Side-chain preferences of an antibody Fv modelled against Psb28

The surface that this antibody Fv covers on Psb28, a photosystem II reaction center protein from Synechocystis sp., consists of a helix bearing methionines and acidic residues, a neighbouring strand, and the C-terminal loop. The structures and binding outcomes described here all come from computation, and none from experiment.

Target sequence: AEIQFSKGVAETVVPEVRLSKSKNGQSGMAKFYFLEPTILAKESTDDITGMYLIDDEGEIITREVKGKFINGRPTAIEATVILNSQPEWDRFMRFMERYGAENGLGFSKSE

Starting Fv: VH: QVQLVQSGAEVKKPGASVKVSCKASGYTFKNSLINWVRQAPGQGLEWMGDINSKNGNTQYDKKFQGRVTMTRDTSISTAYMELSRLRSDDTAVYYCARSFRFYNFNFGMDVWGQGTTVTVSS VL: DIQMTQSPSFLSASVGDRVTITCRASQGIEFSLAWYQQKPEKAPKRLIYAATILSSGVPSRFSGSGSGTEFTLTISSLQPEDFATYYCQQTYSYPFTFGQGTKLEIK

Predicted complex (target, then binder):
């Protein structure tokens, strides 16, 4: 299982991930924070086209990807996955289990 | 293949201590929590605590606080549970089991050891 | 601590039956619930995690539902190998407590 910001280019920085629920309880959201991700290194020439969560079942795609800047330099990426149904939620959680097992996801502190 | 292999059965007298080992193979040990769960004869499952294999941080059920110590040795991918001041109602099968987590979500225990029978008798 | 209460504690059923086991939490646990199957003298096996998600290699006749405080495990067409004891567990907050178990026996 892996995460890409440009198709075919694996991101090697492991993100912090937070789940939250909508105010009405009808949907969920996962926020990903990548501090100094590989795709933002000065050597990288790859365009960020989204965030792609890839495993043996296929891929989950979000276009909600935002750069974070410090001193005019892109330093982090925040990406958001919206989960609007039980099947979408289940599919996302299967990806997260596979990815976490391979990469060792840590705690994300809540704000 | 992912495995957790536990040490063999133990017979102890009241007041003694027991230390059970749990050797992991087939995956990156530091990526998981190792849980300890016991089951007395004819009874249900009882969660005792867990240890973060990476940093060694532990959480214990208050029932066992002060009597249980969970440790690990990352160089040999092995977790340990030590229970002290044993009494007859500590007679049980003791299981180790791995789990993964992110943020405030824990996936439960997907791989279990075979269990270690500890008998405490006078 | 969060108490997990299963019902029924004992269930007798025939091969081919639809079986439902219920688990109630003493306070809200959102979707942080797992189901385990245990056969005599064997370690438990995780069937379901996150209340609804089938573990790899678990037959599709098993399903989980619920959120908050009330959860169910359903076996749609009981097979001979399904006679076992079933446990729910909350993984929402420490300590990660189990239900008392449901023993499913052949009729």
């Amino acid at each position: 299982a892996e995460i890409q910001f440009s198709k075919g280019v694996a991101e090697t920085v492991v993100p912090e991930v937070r789940l939250s629920k909508s105010k009405n309880g009808q949907s969920g959201m996962a926020k990903f924070y990548f501090l100094e991700p590989t795709i933002l290194a000065k050597e990288s020439t790859d365009d960020i086209t989204g965030m792609y969560l890839i495993d043996d079942e296929g891929e989950i795609i979000t276009r909600e990807v935002k750069g974070k800047f410090i001193n005019g330099r892109p330093t982090a990426i925040e990406a958001t996955v919206i989960l609007n149904s039980q099947p979408e939620w289940d599919r996302f959680m299967r990806f997260m289990e596979r990815y976490g097992a391979e990469n060792g996801l840590g705690f994300s502190k809540s704000e | 293949q992912v495995q957790l292999v536990q040490s063999g059965a133990e017979v102890k007298k009241p007041g003694a201590s027991v230390k059970v080992s749990c050797k992991a193979s087939g995956y990156t040990f530091k990526n998981s929590l190792i849980n300890w769960v016991r089951q007395a004869p004819g009874q249900g499952l009882e969660w005792m605590g867990d240890i973060n294999s990476k940093n060694g941080n532990t959480q214990y059920d208050k029932k066992f606080q002060g009597r249980v110590t969970m440790t690990r040795d990352t160089s040999i991918s092995t977790a340990y549970m030590e229970l002290s001041r044993l009494r007859s109602d500590d007679t049980a099968v003791y299981y180790c089991a791995r789990s993964f987590r992110f943020y405030n979500f824990n996936f439960g225990m997907d791989v279990w050891g075979q269990g270690t029978t500890v008998t405490v008798s006078s | 601590d969060i108490q997990m209460t299963q019902s029924p504690s004992f269930l007798s059923a025939s091969v081919g039956d639809r079986v439902t086991i219920t688990c109630r939490a003493s306070q809200g646990i959102e979707f942080s619930l797992a189901w385990y199957q245990q056969k005599p003298e064997k370690a438990p096996k995780r069937l379901i995690y996150a209340a609804t998600i089938l573990s790899s290699g678990v037959p599709s006749r098993f399903s989980g539902s619920g959120s908050g405080t009330e959860f169910t495990l359903t076996i749609s067409s009981l097979q001979p190998e399904d006679f076992a004891t079933y446990y729910c567990q909350q993984t929402y907050s420490y300590p990660f407590t189990f239900g008392q178990g449901t023993k499913l026996e052949i009729k």

Numbering is sequential along each chain. Binder residues are marked HC (heavy chain) or LC (light chain), and unmarked residues belong to the target. In the starting model, CDR-H3 sets HC Phe102 among Val17, Leu19, Met93, Met96 and Leu105, while HC Phe107, LC Arg46 and LC Tyr49 converge on Glu97. Each variant is made from, and compared with, the parent sequence, meaning the best design up to that point.

With HC R101L, in CDR-H3, predicted binding is essentially unchanged. The arginine rests against the target's Phe107, whereas the leucine, in a shifted pose, forms a main-chain hydrogen bond with Gly106. Such a bond needs no particular side chain, and the positive charge appears dispensable.

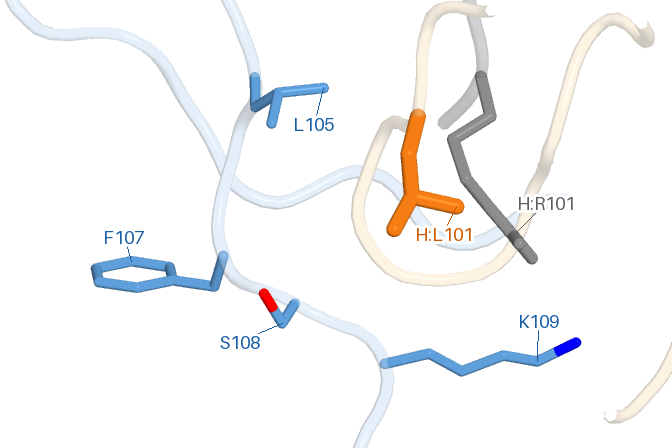
HC R101L beside target residues Leu105, Phe107, Ser108 and Lys109, with the old side chain gray, the new one orange and the target's residues blue. Each close-up shows one of several predicted models, with close polar atoms joined by dashes; the discussion ignores those that don't recur across predictions.

HC F107K, further along CDR-H3, probably impairs predicted binding. A ring lying against Met96 and Glu97 gives way to a salt bridge with Glu97, and the Fv moves on the target. The charge pair may not repay the lost nonpolar packing.

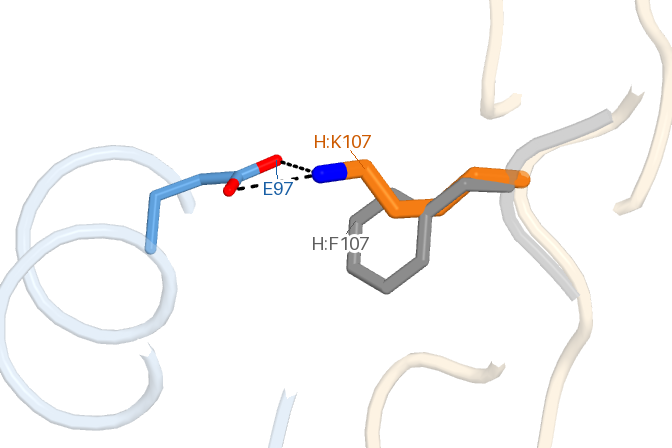
HC F107K near Glu97, with the old binder superimposed on the new pose.

The CDR-H3 edit HC R101F ranks about level with the parent sequence. The ring keeps the arginine's contact with the target's Phe107 and adds Leu105 and Ser108, but HC Phe102 loses Leu19 and Met93, so gains and losses may cancel.

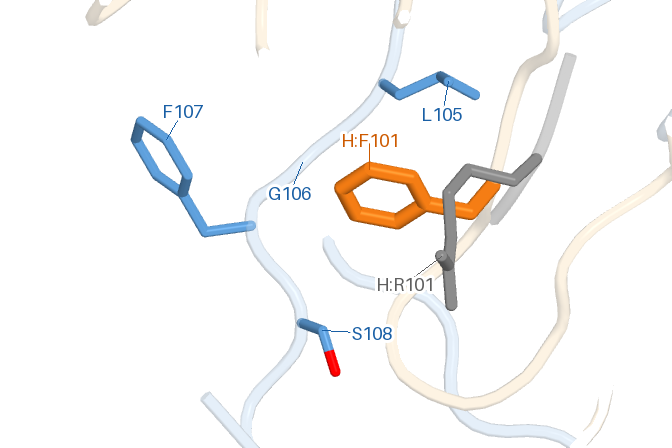
HC R101F with the target segment from Leu105 to Ser108.

In CDR-L1, LC E30D makes little difference to predicted affinity. Neither acid holds a lasting contact with the target, and shortening the side chain preserves its charge.

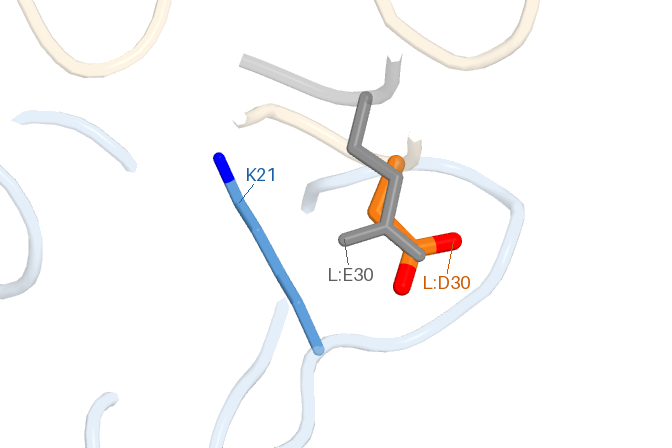
LC E30D shown with Lys21.

Combining HC F100E/F107V in CDR-H3 with the framework edit LC Y49H makes the modelled interaction far weaker. The original rings cover Ala101, Met96 and Glu97, and the tyrosine also hydrogen-bonds to Glu97. The variant cannot be placed reliably, so its contacts are unknown. Stripping aromatic surface from the helix is a plausible cause, though no single edit can be blamed.

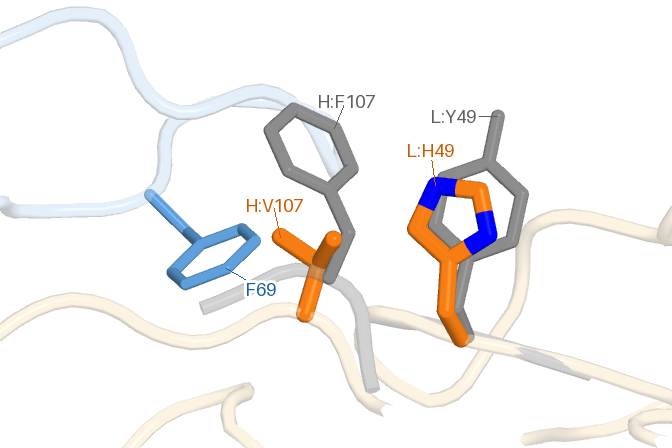
HC F107V and LC Y49H with Phe69, the old binder overlaid on the new pose.

HC Y103F, in CDR-H3, leaves predicted binding much as it is. Tyrosine lies against Arg18, and phenylalanine additionally reaches Glu16, Val17 and the target's Phe107. The hydroxyl seems unnecessary, and the wider contact brings no net benefit.

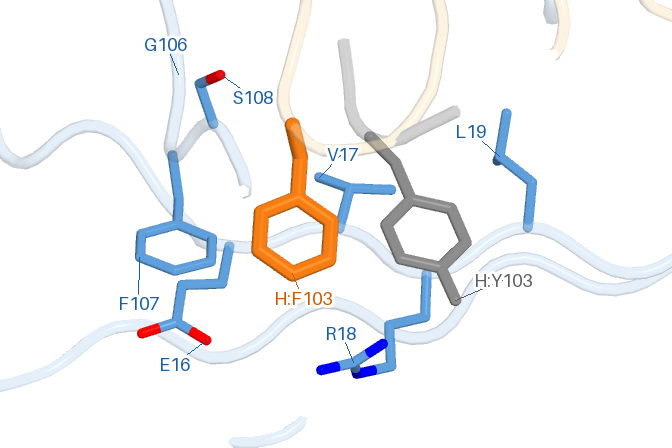
HC Y103F with target residues Glu16, Val17, Arg18 and Phe107.

A variant spanning three CDRs, HC N31H/Y103D with LC F31M, also ranks about the same. The histidine extends the asparagine's hydrogen bonding from the Ala101 backbone to those of Glu102 and Gly104, and the aspartate forms a salt bridge with Arg18. The methionine, however, gives up the ring's packing against Lys21 and Trp89, which may offset these polar gains.

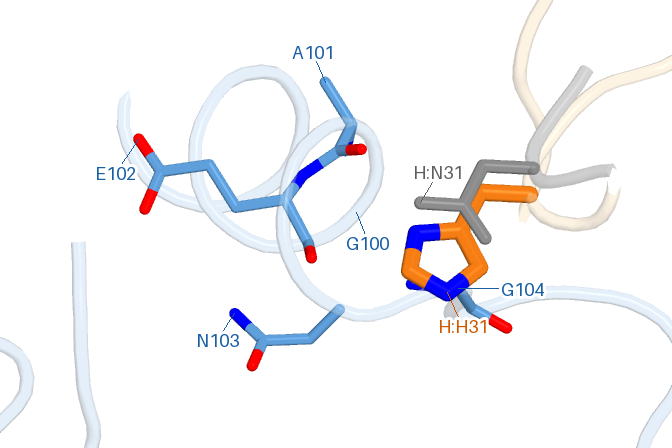
HC N31H alongside the target segment from Gly100 to Gly104.

Predicted affinity rises with HC N55S/F100L, which becomes the parent sequence. In CDR-H2, the serine grazes Glu111 where the asparagine has no stable partner; in CDR-H3, the leucine retains the phenylalanine's contact with Ala101. Elsewhere, HC Arg101 pairs with Glu111 and HC Asn104 meets Arg18 and Leu19. Smaller side chains may let the loops settle closer, but the two contributions cannot be separated.

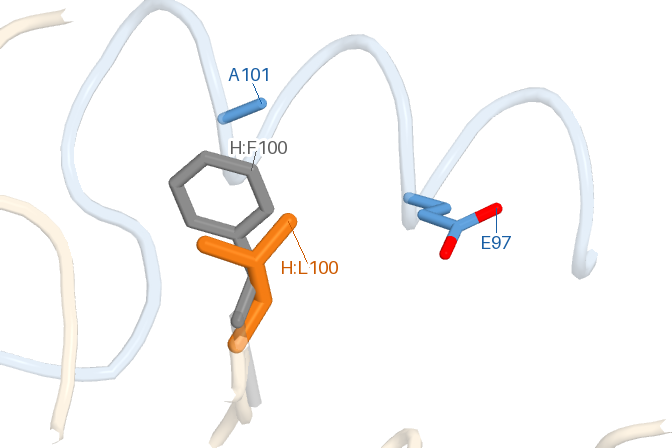
HC F100L with Glu97 and Ala101.

LC I53V, in CDR-L2, is predicted to improve binding and is carried forward. Both side chains sit against Asp90 and Met93, so the contacts do not explain the gain. Valine, smaller by one carbon, may fit the helix surface more easily.

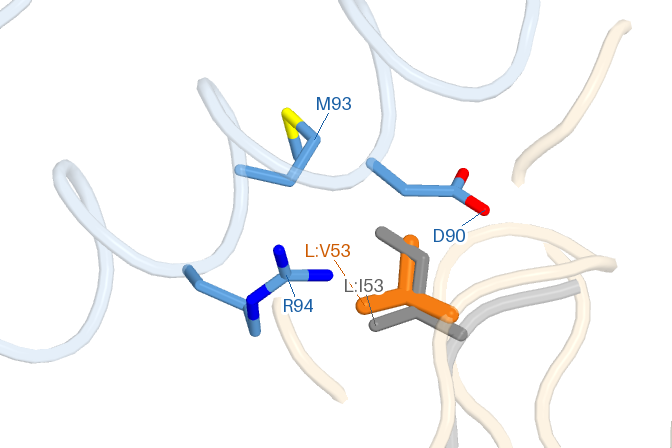
LC I53V with Asp90, Met93 and Arg94.

The ranking hardly moves with HC S55Y in CDR-H2. The tyrosine exchanges a glancing contact with Glu111 for packing against Lys109, while HC Arg101 loses a hydrogen bond to the Gly106 backbone. A small residue is apparently not required here.

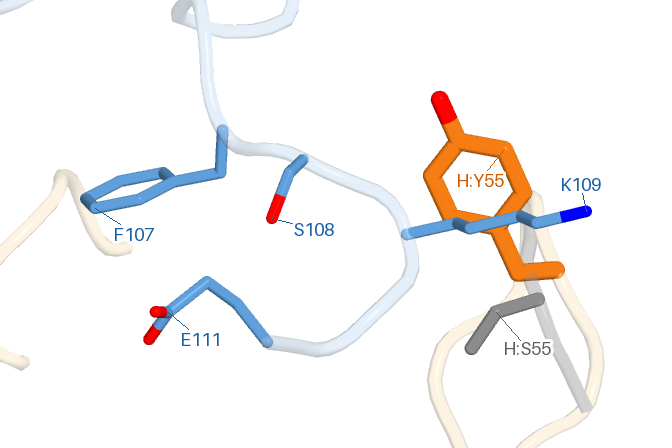
HC S55Y with target residues Phe107, Ser108, Lys109 and Glu111.

HC K30F/N31V/N52Q, across CDR-H1 and CDR-H2, leaves the modelled interaction about as strong. Phenylalanine, like lysine, only brushes the target's Phe107, and valine preserves the contact with Gly104. Glutamine stays against that same target ring but drops a hydrogen bond to Glu111, which seems expendable.

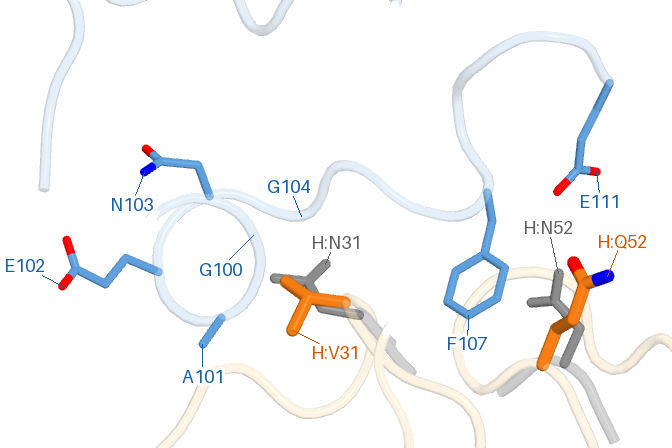
HC N31V/N52Q with target residues Ala101, Gly104, Phe107 and Glu111.

Predicted binding is improved by HC K30T/L33Y/F102M, and all three edits enter the parent sequence. In CDR-H1, the threonine has no persistent contact, while the tyrosine trades leucine's packing against the target's Phe107 for a hydrogen bond to Glu111. In CDR-H3, the methionine keeps Val17, Leu19, Met96 and Leu105 but releases Met93. A flexible chain may suit this hydrophobic patch better than a rigid ring, although this variant alone cannot assign credit.

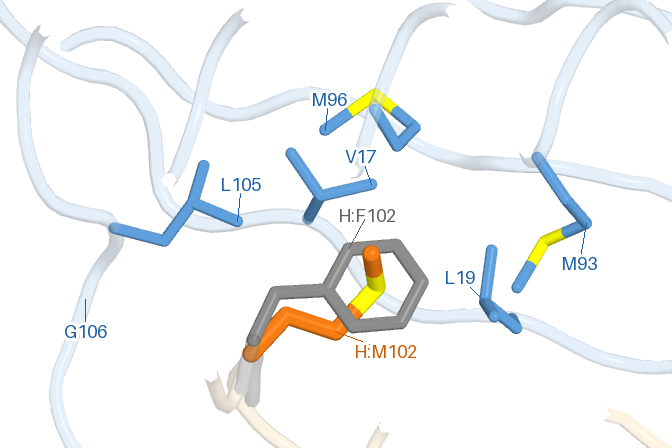
HC F102M among Val17, Leu19, Met93, Met96 and Leu105.

HC S32F, in CDR-H1, ranks slightly higher and is retained. Unlike the serine, which has no regular partner, the ring reaches Ala101. HC Leu100 moves from that residue onto Glu97, Gly100 and Leu105, so the pair may cover the end of the helix more fully.

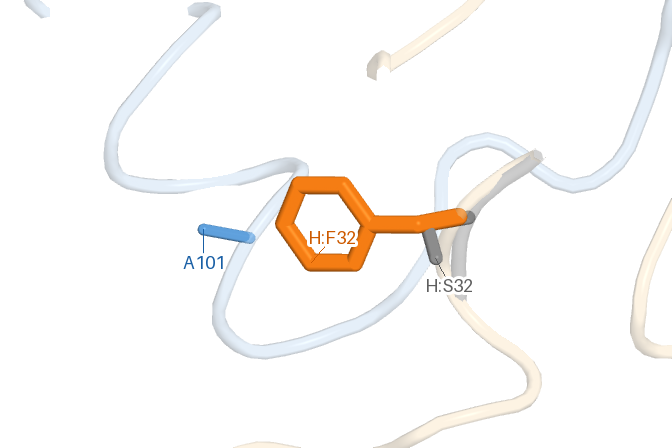
HC S32F beside Ala101.

Predicted affinity holds steady with HC N57K in CDR-H2. The lysine lies against Glu111, which the asparagine only skims, but no salt bridge forms. This terminal residue may be too mobile to offer much.

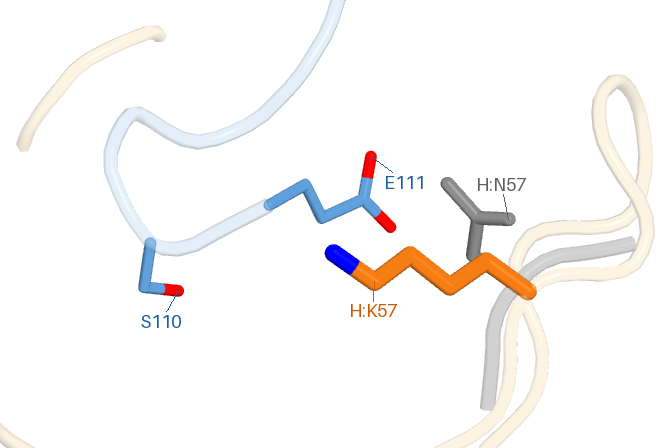
HC N57K with Ser110 and Glu111.

On restoring the CDR-H3 ring through HC M102F, predicted affinity falls. Phenylalanine keeps the methionine's contacts with Val17, Leu19 and Leu105 and even adds Met96, so lost contacts are not the explanation. This single edit does isolate a preference for methionine over phenylalanine, perhaps because the ring fits with some strain.

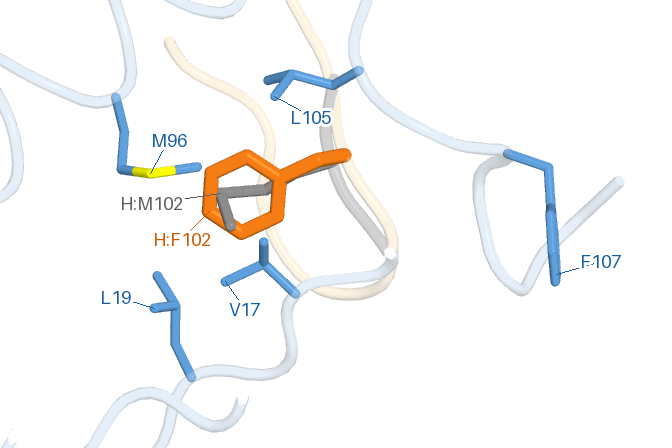
HC M102F among Val17, Leu19, Met96 and Leu105.

HC Y103N with LC Y49R/V53Q is predicted to impair binding. In CDR-H3, the asparagine loses the tyrosine's contacts with Glu16 and Lys109 and bonds to the Val17 main chain. Facing the helix, the arginine forms a salt bridge with Glu97 and the glutamine hydrogen-bonds to Asp90, while LC Thr52 loses its own bond to Asp90. The new polar pairs may not repay their removal from water, but the responsible edit is unresolved.

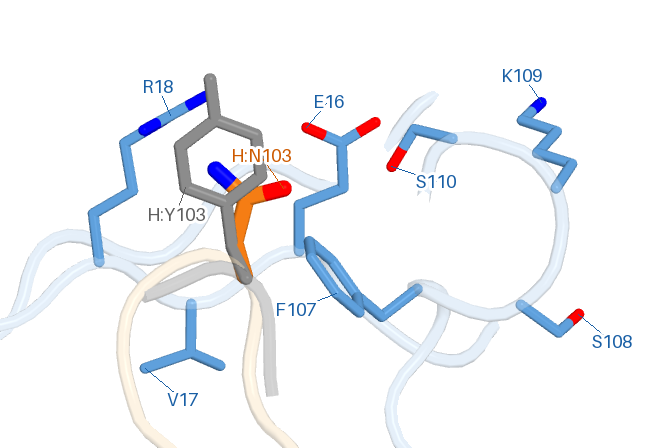
HC Y103N with Glu16, Val17, Arg18 and Lys109.

For HC N57E/M102G, in CDR-H2 and CDR-H3, predicted binding is roughly unchanged. The glutamate finds no lasting partner, and glycine reduces the methionine's packing to a faint contact with Leu105. This tolerance suggests that filling the hydrophobic patch matters less than keeping a bulky ring out of it.

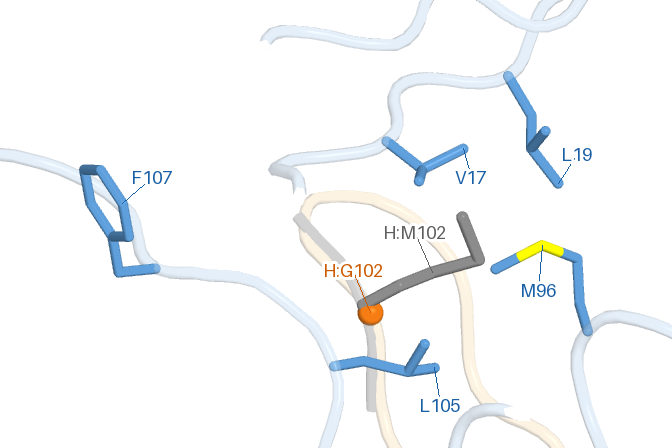
HC M102G with Val17, Leu19, Met96 and Leu105.

The modelled interaction gets weaker with the CDR-H3 edits HC M102Y/Y103K/N104F. The tyrosine leaves Val17 and Leu19 and bonds to the backbone of Met96 and Gly100. The lysine makes only marginal contacts in place of packing against Glu16, Arg18 and Lys109, and the phenylalanine cannot reproduce the asparagine's hydrogen bond to the Leu19 backbone. Any of the three could contribute.

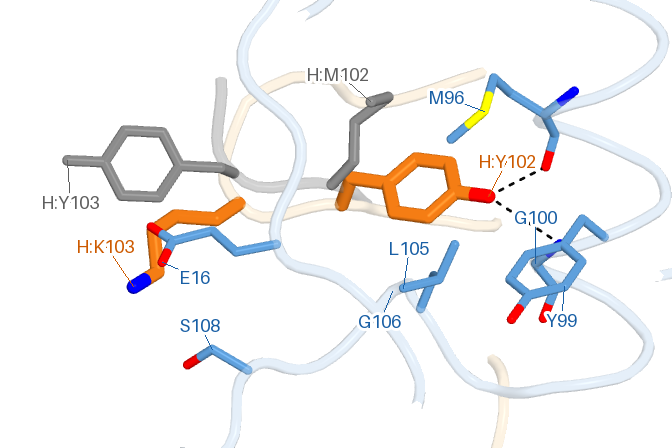
HC M102Y/Y103K with Glu16, Met96, Gly100 and Leu105.

HC Y103P ranks alongside the parent sequence, which stays in place. Proline touches Glu16 and Gly106 but gives up Arg18 and the main-chain bond with Lys109, suggesting that neither contact is essential at this CDR-H3 position.

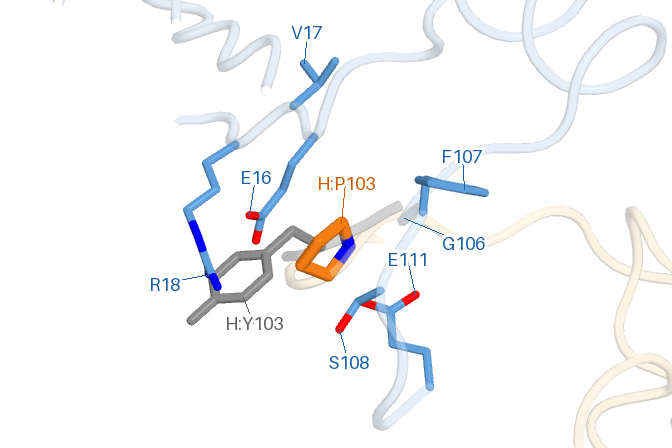
HC Y103P with Glu16, Arg18 and Gly106.

The best design overall carries HC K30T/S32F/L33Y/N55S/F100L/F102M and LC I53V, and it ranks far higher than the starting Fv in predicted binding.

Final Fv: VH: QVQLVQSGAEVKKPGASVKVSCKASGYTFTNFYINWVRQAPGQGLEWMGDINSKSGNTQYDKKFQGRVTMTRDTSISTAYMELSRLRSDDTAVYYCARSLRMYNFNFGMDVWGQGTTVTVSS VL: DIQMTQSPSFLSASVGDRVTITCRASQGIEFSLAWYQQKPEKAPKRLIYAATVLSSGVPSRFSGSGSGTEFTLTISSLQPEDFATYYCQQTYSYPFTFGQGTKLEIK

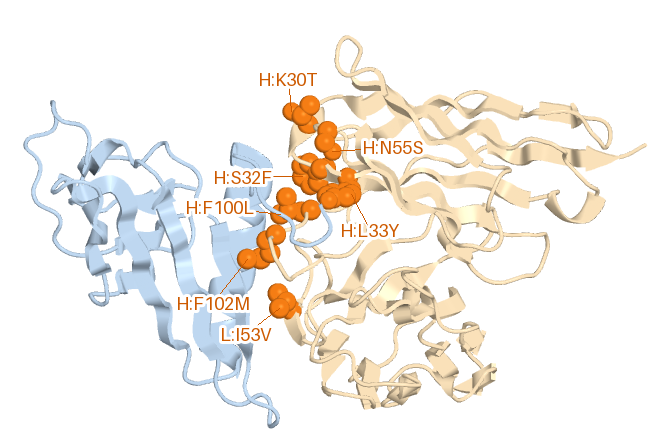
The whole final complex, with the target pale blue, the binder pale orange and side chains that differ from the start as orange spheres.

The predictions favor a binder that covers the Psb28 helix with well-fitted, largely nonpolar side chains. Aromatic HC Phe107 lies over Met93, Met96 and Glu97, with LC Tyr49 and LC Arg46 supplying polar partners for Glu97. Compact LC Val53 suits Asp90 and Met93, and HC Phe32 adds a slight benefit at Ala101, with aliphatic HC Leu100 covering the adjoining surface. Along the strand, HC Asn104 bonds to the Leu19 backbone, and HC Phe105 and LC Phe31 span strand and helix, though their individual contributions are not isolated.

At HC position 102, the models prefer flexible methionine to phenylalanine and tolerate glycine in the one combination tested. HC positions 55, 57, 101 and 103 accept varied chemistry, and extra contacts with the C-terminal loop do not reliably help. The predictions argue against an aromatic ring at HC position 102 and, above all, against replacing several helix-facing rings at once with smaller or more polar residues.